The target is a Zn-ribbon domain-containing OB-fold protein from Nitrospirota.

Target sequence: MARKKKEPRPDVVPFEIPDRIEMNYRYSYGGISPFFRAIKEEANLLGSRCARCKKTYLPPRINCSQCYRPTKWVPLGNEGTVITCTTVYYATSRFFSKTPFVCAYIRVDGADTLLLQNIILDDVTQARPGIRVRALFRPERKGEMADFYFVPV

Starting minibinder sequence: GEEVNIEIKVEPDGDNVKLIIRVEDDEDVVEAHTSGDLRLIARLALEVLKRFIPHEEVIEKIRKILNFLVQNYRGEDITIKAPLEVDDDDH

Predicted structure:
């Protein structure tokens, strides 16, 4: 490895989805603050819909990606289906910790796009495409993607 | 430089595909097990591995291998091993 040391990573990788969260925050910053506010204040998933193209986005978009017209906010439920998932095993140094975790592309009911989020399971071997999941929100929320995760229904 | 070992396996998994990506150097190992449609799981696996692998040249090598697999995979067991030397702080 390069001289830059990797810090030991905790098993709580859900707090670090930088590309998705950071990209959405920067492109839609201010404009999608209702989405993050709904997470923080209501423990709720807020999507956006283009009625012309009949496409519902989660994560939301201010403007439709096809026709570019403004979208309208739409509350969504908290259940969805895993479309694909990855189980990650990470080990550092001689004192190896093998606490695997699962990340997934989830289609929340009512959405036409995929949401990347962690799934917490007692048995990670049960994570597979097609399983049903529901969102659980942390009691103390900051208005960010780390405020919630999914579990099997 | 330091050597990073990349190993990528693809195998059938019922109607899906299982993709296993292992990246290892002297200190750390990351191994991602992803199942589903190959195009989608290649994207998911790569997006997740970027969180653990600071070297862009390693990520780019994995991307090229995954692009090759997405275009050419036909349902067989494949193992690709790709050692790569990366720069360290003492250029």
């Amino acid at each position: 490895m390069a001289r830059k040391k990797k810090e030991p990573r905790p098993d709580v990788v859900p707090f670090e989805i930088p590309d998705r969260i950071e990209m959405n925050y920067r492109y839609s910053y201010g404009g999608i603050s209702p989405f993050f506010r709904a997470i923080k204040e209501e423990a709720n998933l807020l999507g956006s819909r283009c009625a012309r193209c009949k496409k519902t986005y989660l994560p939301p978009r201010i403007n439709c990606s096809q026709c570019y017209r403004p979208t309208k906010w739409v509350p969504l439920g908290n259940e969805g289906t895993v479309i694909t998932c990855t189980t990650v095993y990470y080990a550092t140094s001689r004192f190896f910790s093998k606490t695997p975790f699962v990340c997934a592309y989830i289609r929340v009911d009512g959405a036409d796009t995929l949401l990347l989020q962690n799934i917490i399971l007692d048995d990670v071997t049960q994570a597979r495409p097609g399983i049903r999941v529901r969102a659980l929100f942390r009691p103390e929320r900051k208005g960010e993607m780390a405020d919630f995760y999914f579990v099997p229904v | 430089g330091e050597e990073v070992n990349i190993e990528i396996k693809v195998e059938p998994d019922g109607d899906n595909v299982k993709l296993i990506i292992r990246v290892e150097d002297d200190e750390d190992v990351v191994e991602a097990h992803t199942s589903g449609d190959l195009r989608l799981i290649a994207r998911l696996a790569l997006e997740v591995l970027k969180r653990f692998i600071p070297h862009e040249e390693v990520i780019e090598k994995i991307r090229k291998i995954l692009n090759f697999l997405v275009q050419n995979y036909r349902g067989e067991d494949i193992t690709i091993k790709a050692p790569l030397e990366v720069d360290d702080d003492d250029h």

All structures and binding effects here are model predictions, so experiments might show something different.

Q: The first mutant combines D28→K and A32→L in the binder's third strand with R51→G in its first helix. D28 and A32 only graze the target, while R51 rests against target I17. How does it compare with the starting design?

A: It ranks higher and becomes the incumbent, the design that later edits build on. K28 lies against target Y90 and T92, L32 meets target V88, and G51 gives up the I17 contact. The longer strand side chains plausibly cover more nonpolar surface, though no single edit can be credited.

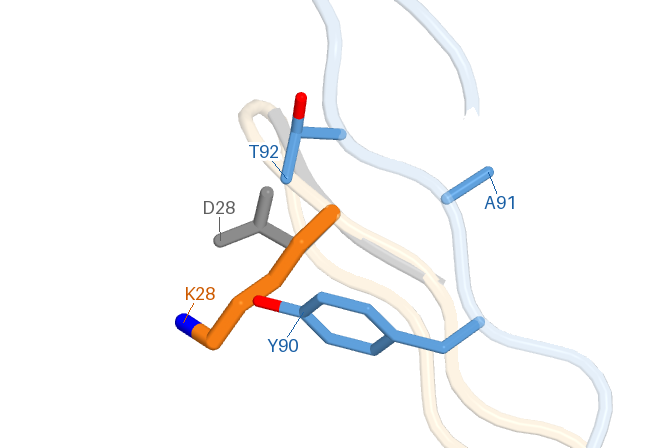
D28→K beside target Y90, A91 and T92, with the old binder laid onto the new pose, the old side chain gray, the new one orange and target residues blue. Dashes in these pictures mark polar contacts in a single prediction; the text counts only contacts that most of the models share.

Q: Binder E27 and V29 pair their backbones with target S93 and A91, respectively. V29 also leans on A91, and L32 on target V88. What comes of E27→D, V29→I and L32→V?

A: The calculation disfavors this mutant, so the incumbent stays. The backbone pairing survives and V32 still reaches V88, but I29 loses the close fit against A91, and binder E47 leaves target Y105. An added hydrogen bond from D27 to S93 apparently does not compensate.

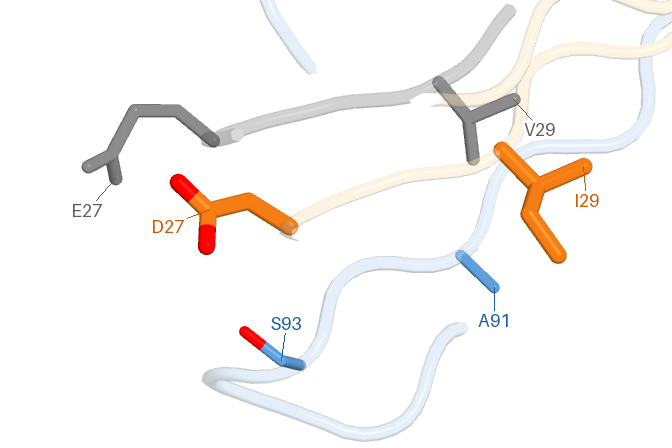
E27→D and V29→I with target A91 and S93.

Q: Binder E31 hydrogen-bonds to target Y89, backbone to backbone. Does removing its charge with E31→Q matter?

A: The edit is predicted to be neutral and is not kept. Q31 makes the same bond, which needs no particular side chain.

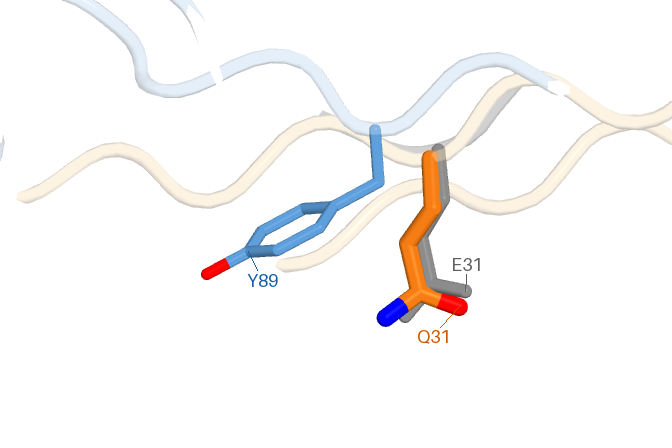
E31→Q with target Y89.

Q: Binder L32 sits against target V88. What does the larger, aromatic side chain of L32→F do?

A: It is expected to hurt, and leucine stays. F32 still touches V88, but neighboring binder H33 loses a hydrogen bond to target T86, and binder E47 comes away from target Y105. The rigid ring may be too bulky to sit there without disturbing its surroundings.

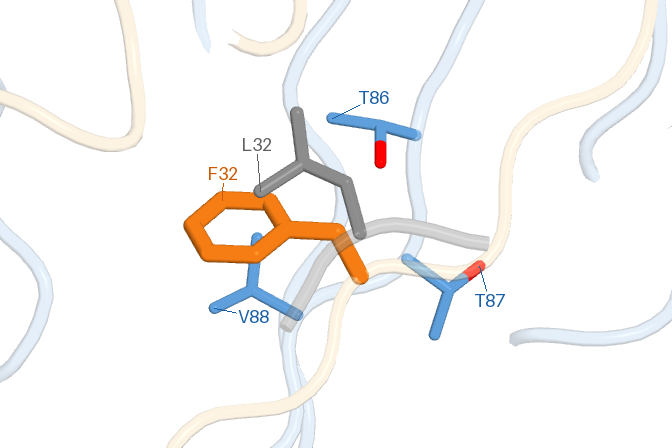
L32→F with target T86, T87 and V88.

Q: In the incumbent, binder S35 lies toward the end of the third strand, making only faint contact with target T84. How does S35→Y fare?

A: It is computed to be favorable, and this mutant is the new incumbent. Y35 pairs its backbone with target C85 and hydrogen-bonds to target T84 and R128, while nestling against C85, R128 and P129. Tyrosine probably suits the spot because it offers both a broad ring and a polar tip, reaching a target loop that serine cannot.

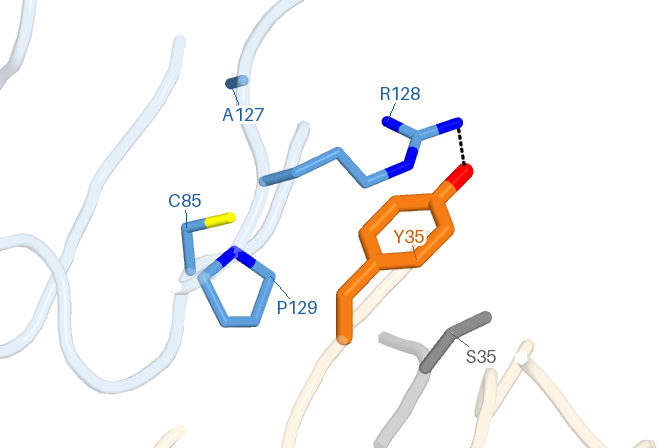
S35→Y with target C85, A127, R128 and P129.

Q: From the binder's first helix, L44 covers target T84, C85, T86 and Y105. What happens with the polar replacement L44→Q?

A: The mutant ranks lower and is dropped. Q44 actually touches more of the target, hydrogen-bonding to T84, T86 and the backbone of C103, although binder H33 loses its bond to T86. Burying an amide means stripping away its water, and the new bonds may not repay that cost.

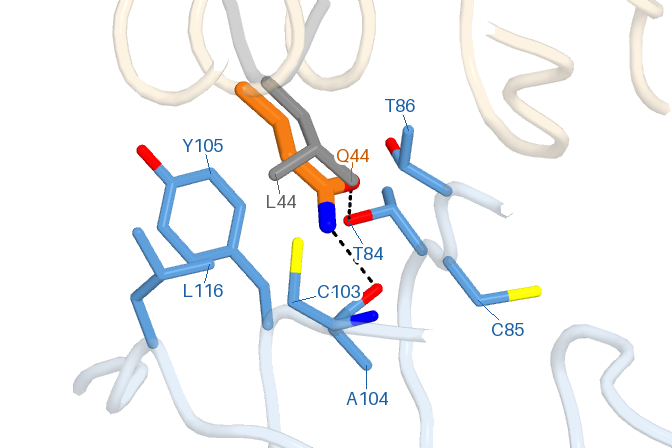
L44→Q with target T84, C85, T86, C103, A104, Y105 and L116.

Q: Binder D13 now just brushes target R128, and E27 skims target A91 to S93. Binder V48 sits loosely near target residues including T86, V88 and C103. What is the effect of D13→R, E27→R and V48→L?

A: Together they are predicted to be deleterious, and none is kept. L48 settles against T86 and C103, and R27 pairs its backbone with S93, but R13 finds no lasting partner. These contacts do not explain the decline, and the edits cannot be judged separately.

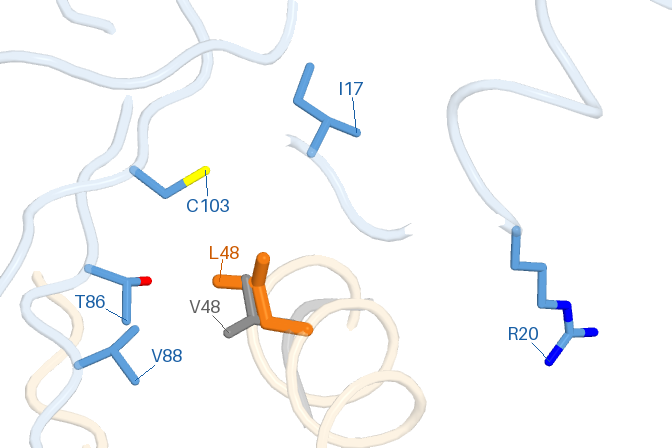
V48→L with target I17, R20, T86, V88 and C103.

Q: Binder G51 has only a glancing contact with target R20. Does restoring a side chain with G51→Q change anything?

A: The ranking is essentially unchanged, so glycine remains. Q51 touches target I21 and hydrogen-bonds to the backbone of target E22, which suggests that contacts with this stretch add little.

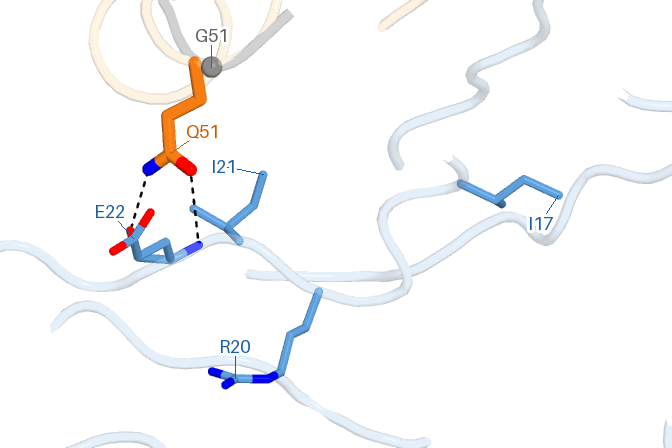
G51→Q with target I17, R20, I21 and E22.

Q: Along the binder's third strand, K28 contacts target Y90 and T92, V30 contacts Y90, and L32 contacts V88. What follows from K28→L, V30→L and L32→Q?

A: The calculation strongly disfavors the mutant, and the incumbent stands. The strand slips by two residues: binder V29 pairs with target Y89 instead of A91, and binder E31 with target T87 instead of Y89. L30 takes over V88, while Q32 hydrogen-bonds to target T86. The original side-chain pattern may help hold the strand in register, though the responsible edit is unknown.

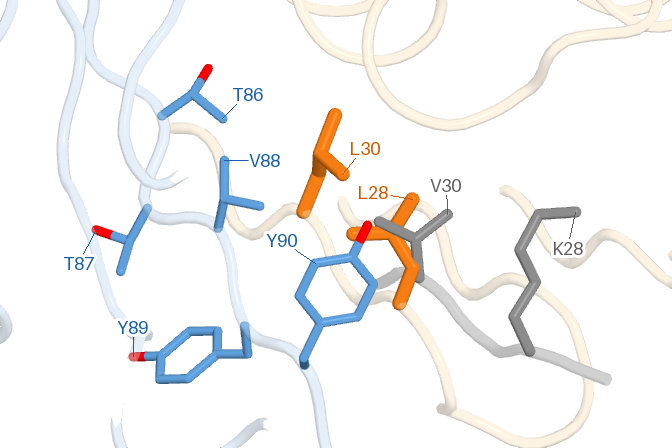
K28→L and V30→L with target T86 through Y90, the old binder laid onto the new pose.

Q: Binder K28 lies along target Y90 and T92, I41 hardly reaches target T84, and E47 touches and hydrogen-bonds to target R20. How do K28→Y, I41→M and E47→Y perform?

A: This mutant ranks far lower and is discarded. The model cannot place the binder on the target reliably, so there are no trustworthy new contacts from which to infer a cause.

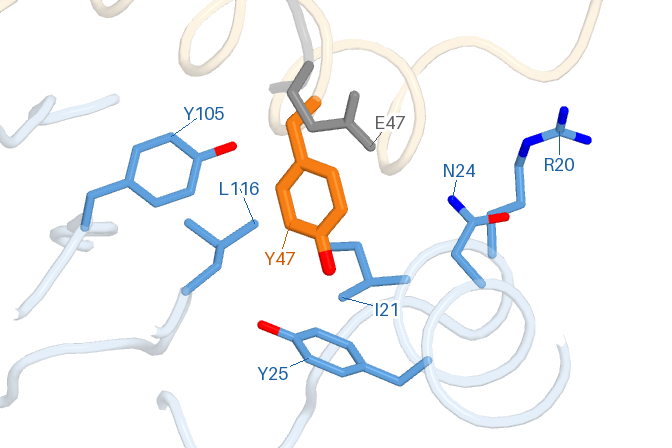
E47→Y with target R20, I21, N24, Y25, Y105 and L116.

Q: Binder L40, in the first helix, presses against target T84. What about its isomer, through L40→I?

A: The edit is computed to be unfavorable, so leucine is retained. I40 also touches T84, leaving no obvious explanation in the contacts. Isoleucine branches closer to the backbone, which may suit the helix or the local fit less well.

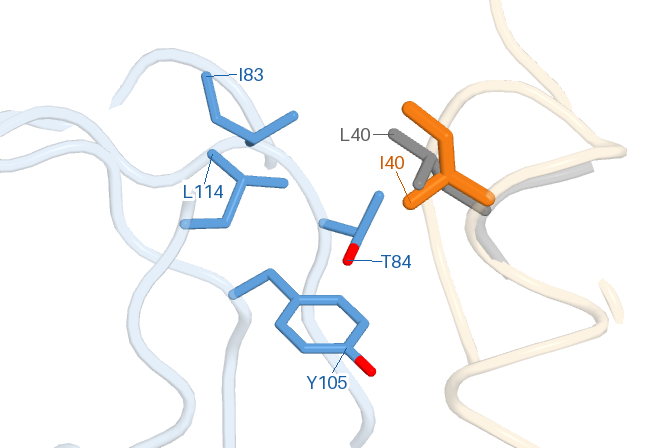
L40→I with target I83, T84, Y105 and L114.

Q: Binder D13 and E27 touch the target only lightly, whereas L44 covers target T84, C85, T86 and Y105. Where do D13→E, E27→I and L44→V lead?

A: They are expected to hurt badly and are not carried forward. The binder shifts, with V44 now on target T86 and C103, E13 without a steady partner and I27 grazing target T92. Hydrogen bonds from binder V29 to target A91 and binder T34 to target T86 disappear. Valine may be too short to seat the helix, consistent with the earlier sensitivity of position 44, but the other edits could contribute.

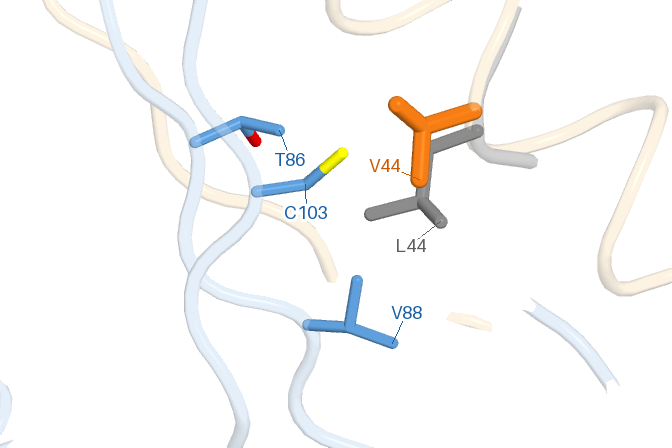
L44→V with target T86, V88 and C103, the old binder laid onto the new pose.

Q: Binder E31 pairs with target Y89, Y35 engages target T84, C85, R128 and P129, and I41 is scarcely in contact with T84. What results from E31→F, Y35→R and I41→M?

A: The combination is disfavored by the calculation, leaving the incumbent in place. F31 adds packing against Y89, M41 against T84, and binder L40 against target L114. R35 keeps the C85 pairing and the P129 contact but loses R128. Trading tyrosine for a positive charge near a target arginine is a plausible cause, though it is not tested alone.

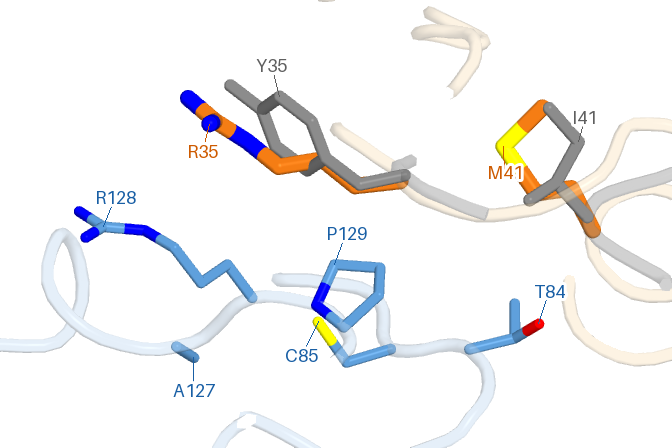
Y35→R and I41→M with target T84, C85, A127, R128 and P129.

Q: Binder I41 has only its slight contact with target T84. What does trimming it with I41→A do?

A: The edit is predicted to be beneficial and joins the incumbent. A41 also stays at the fringe of T84, while binder L40 gains contact with target L114. Alanine may stabilize the helix or let it settle better, but the contacts leave the reason open, since the previous mutant also gains L114.

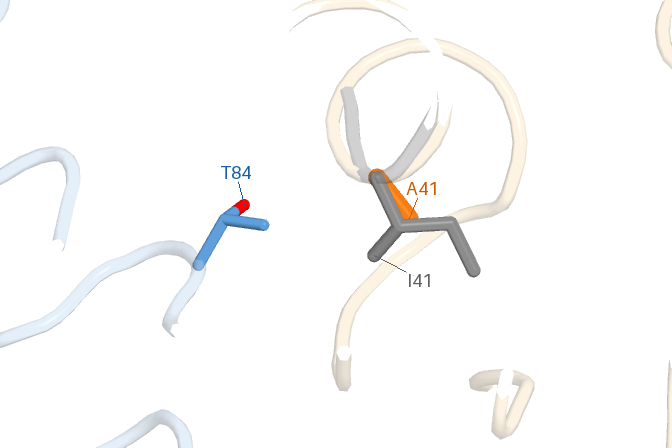
I41→A with target T84.

Q: Binder H33 pairs its backbone with target T87, hydrogen-bonds to target T86 and rests on target Y89. How does H33→R compare?

A: It ranks about level, and histidine stays. R33 preserves these interactions, although binder Y35 loses its packing against target C85. The bonds involve the binder's backbone, and either side chain seems able to cover Y89.

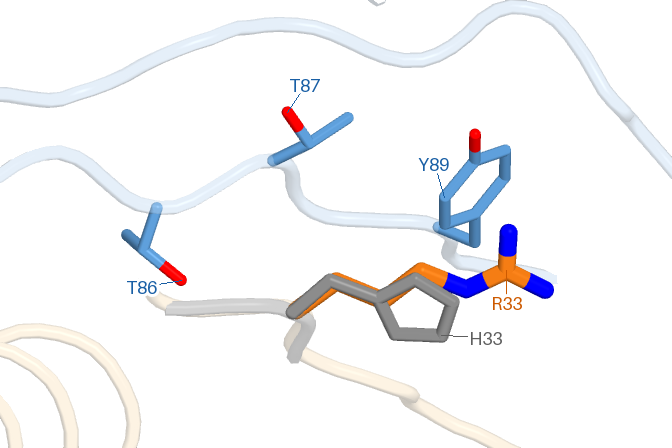
H33→R with target T86, T87 and Y89.

The best design overall carries D28→K, A32→L, S35→Y, I41→A and R51→G. It ranks far above the starting design, and its interface is predicted with confidence.

Final sequence: GEEVNIEIKVEPDGDNVKLIIRVEDDEKVVELHTYGDLRLAARLALEVLKGFIPHEEVIEKIRKILNFLVQNYRGEDITIKAPLEVDDDDH

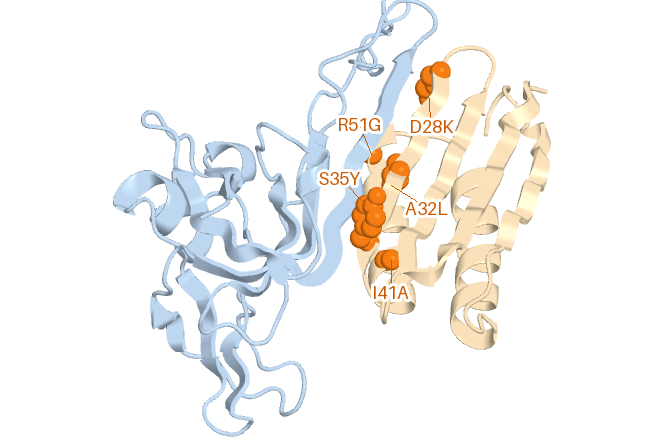
The whole final complex, with the target pale blue, the binder pale orange and side chains that differ from the start shown as orange spheres.

For this target, the predictions favor a binder strand that pairs in register with target C85, T87, Y89, A91 and S93. The favored side chains along it are valine at binder position 30 against target Y90, leucine at 32 against target V88, and tyrosine at 35 against target R128 and P129. Binder K28 reaches target T92, and binder T34 hydrogen-bonds to target T86. Positions 31 and 33, which bond through their backbones, tolerate glutamine and arginine, respectively.

On the binder's helix, the predictions favor leucines at 40 and 44 over the surface around target T84 and Y105, with a small alanine at 41. Binder F52 covers target V88, Y90 and F101, though it is never varied. The calculations argue against phenylalanine at 32, isoleucine at 40, glutamine at 44, and combinations that slide the strand or shift the pose. Extra contacts alone do not ensure stronger predicted binding.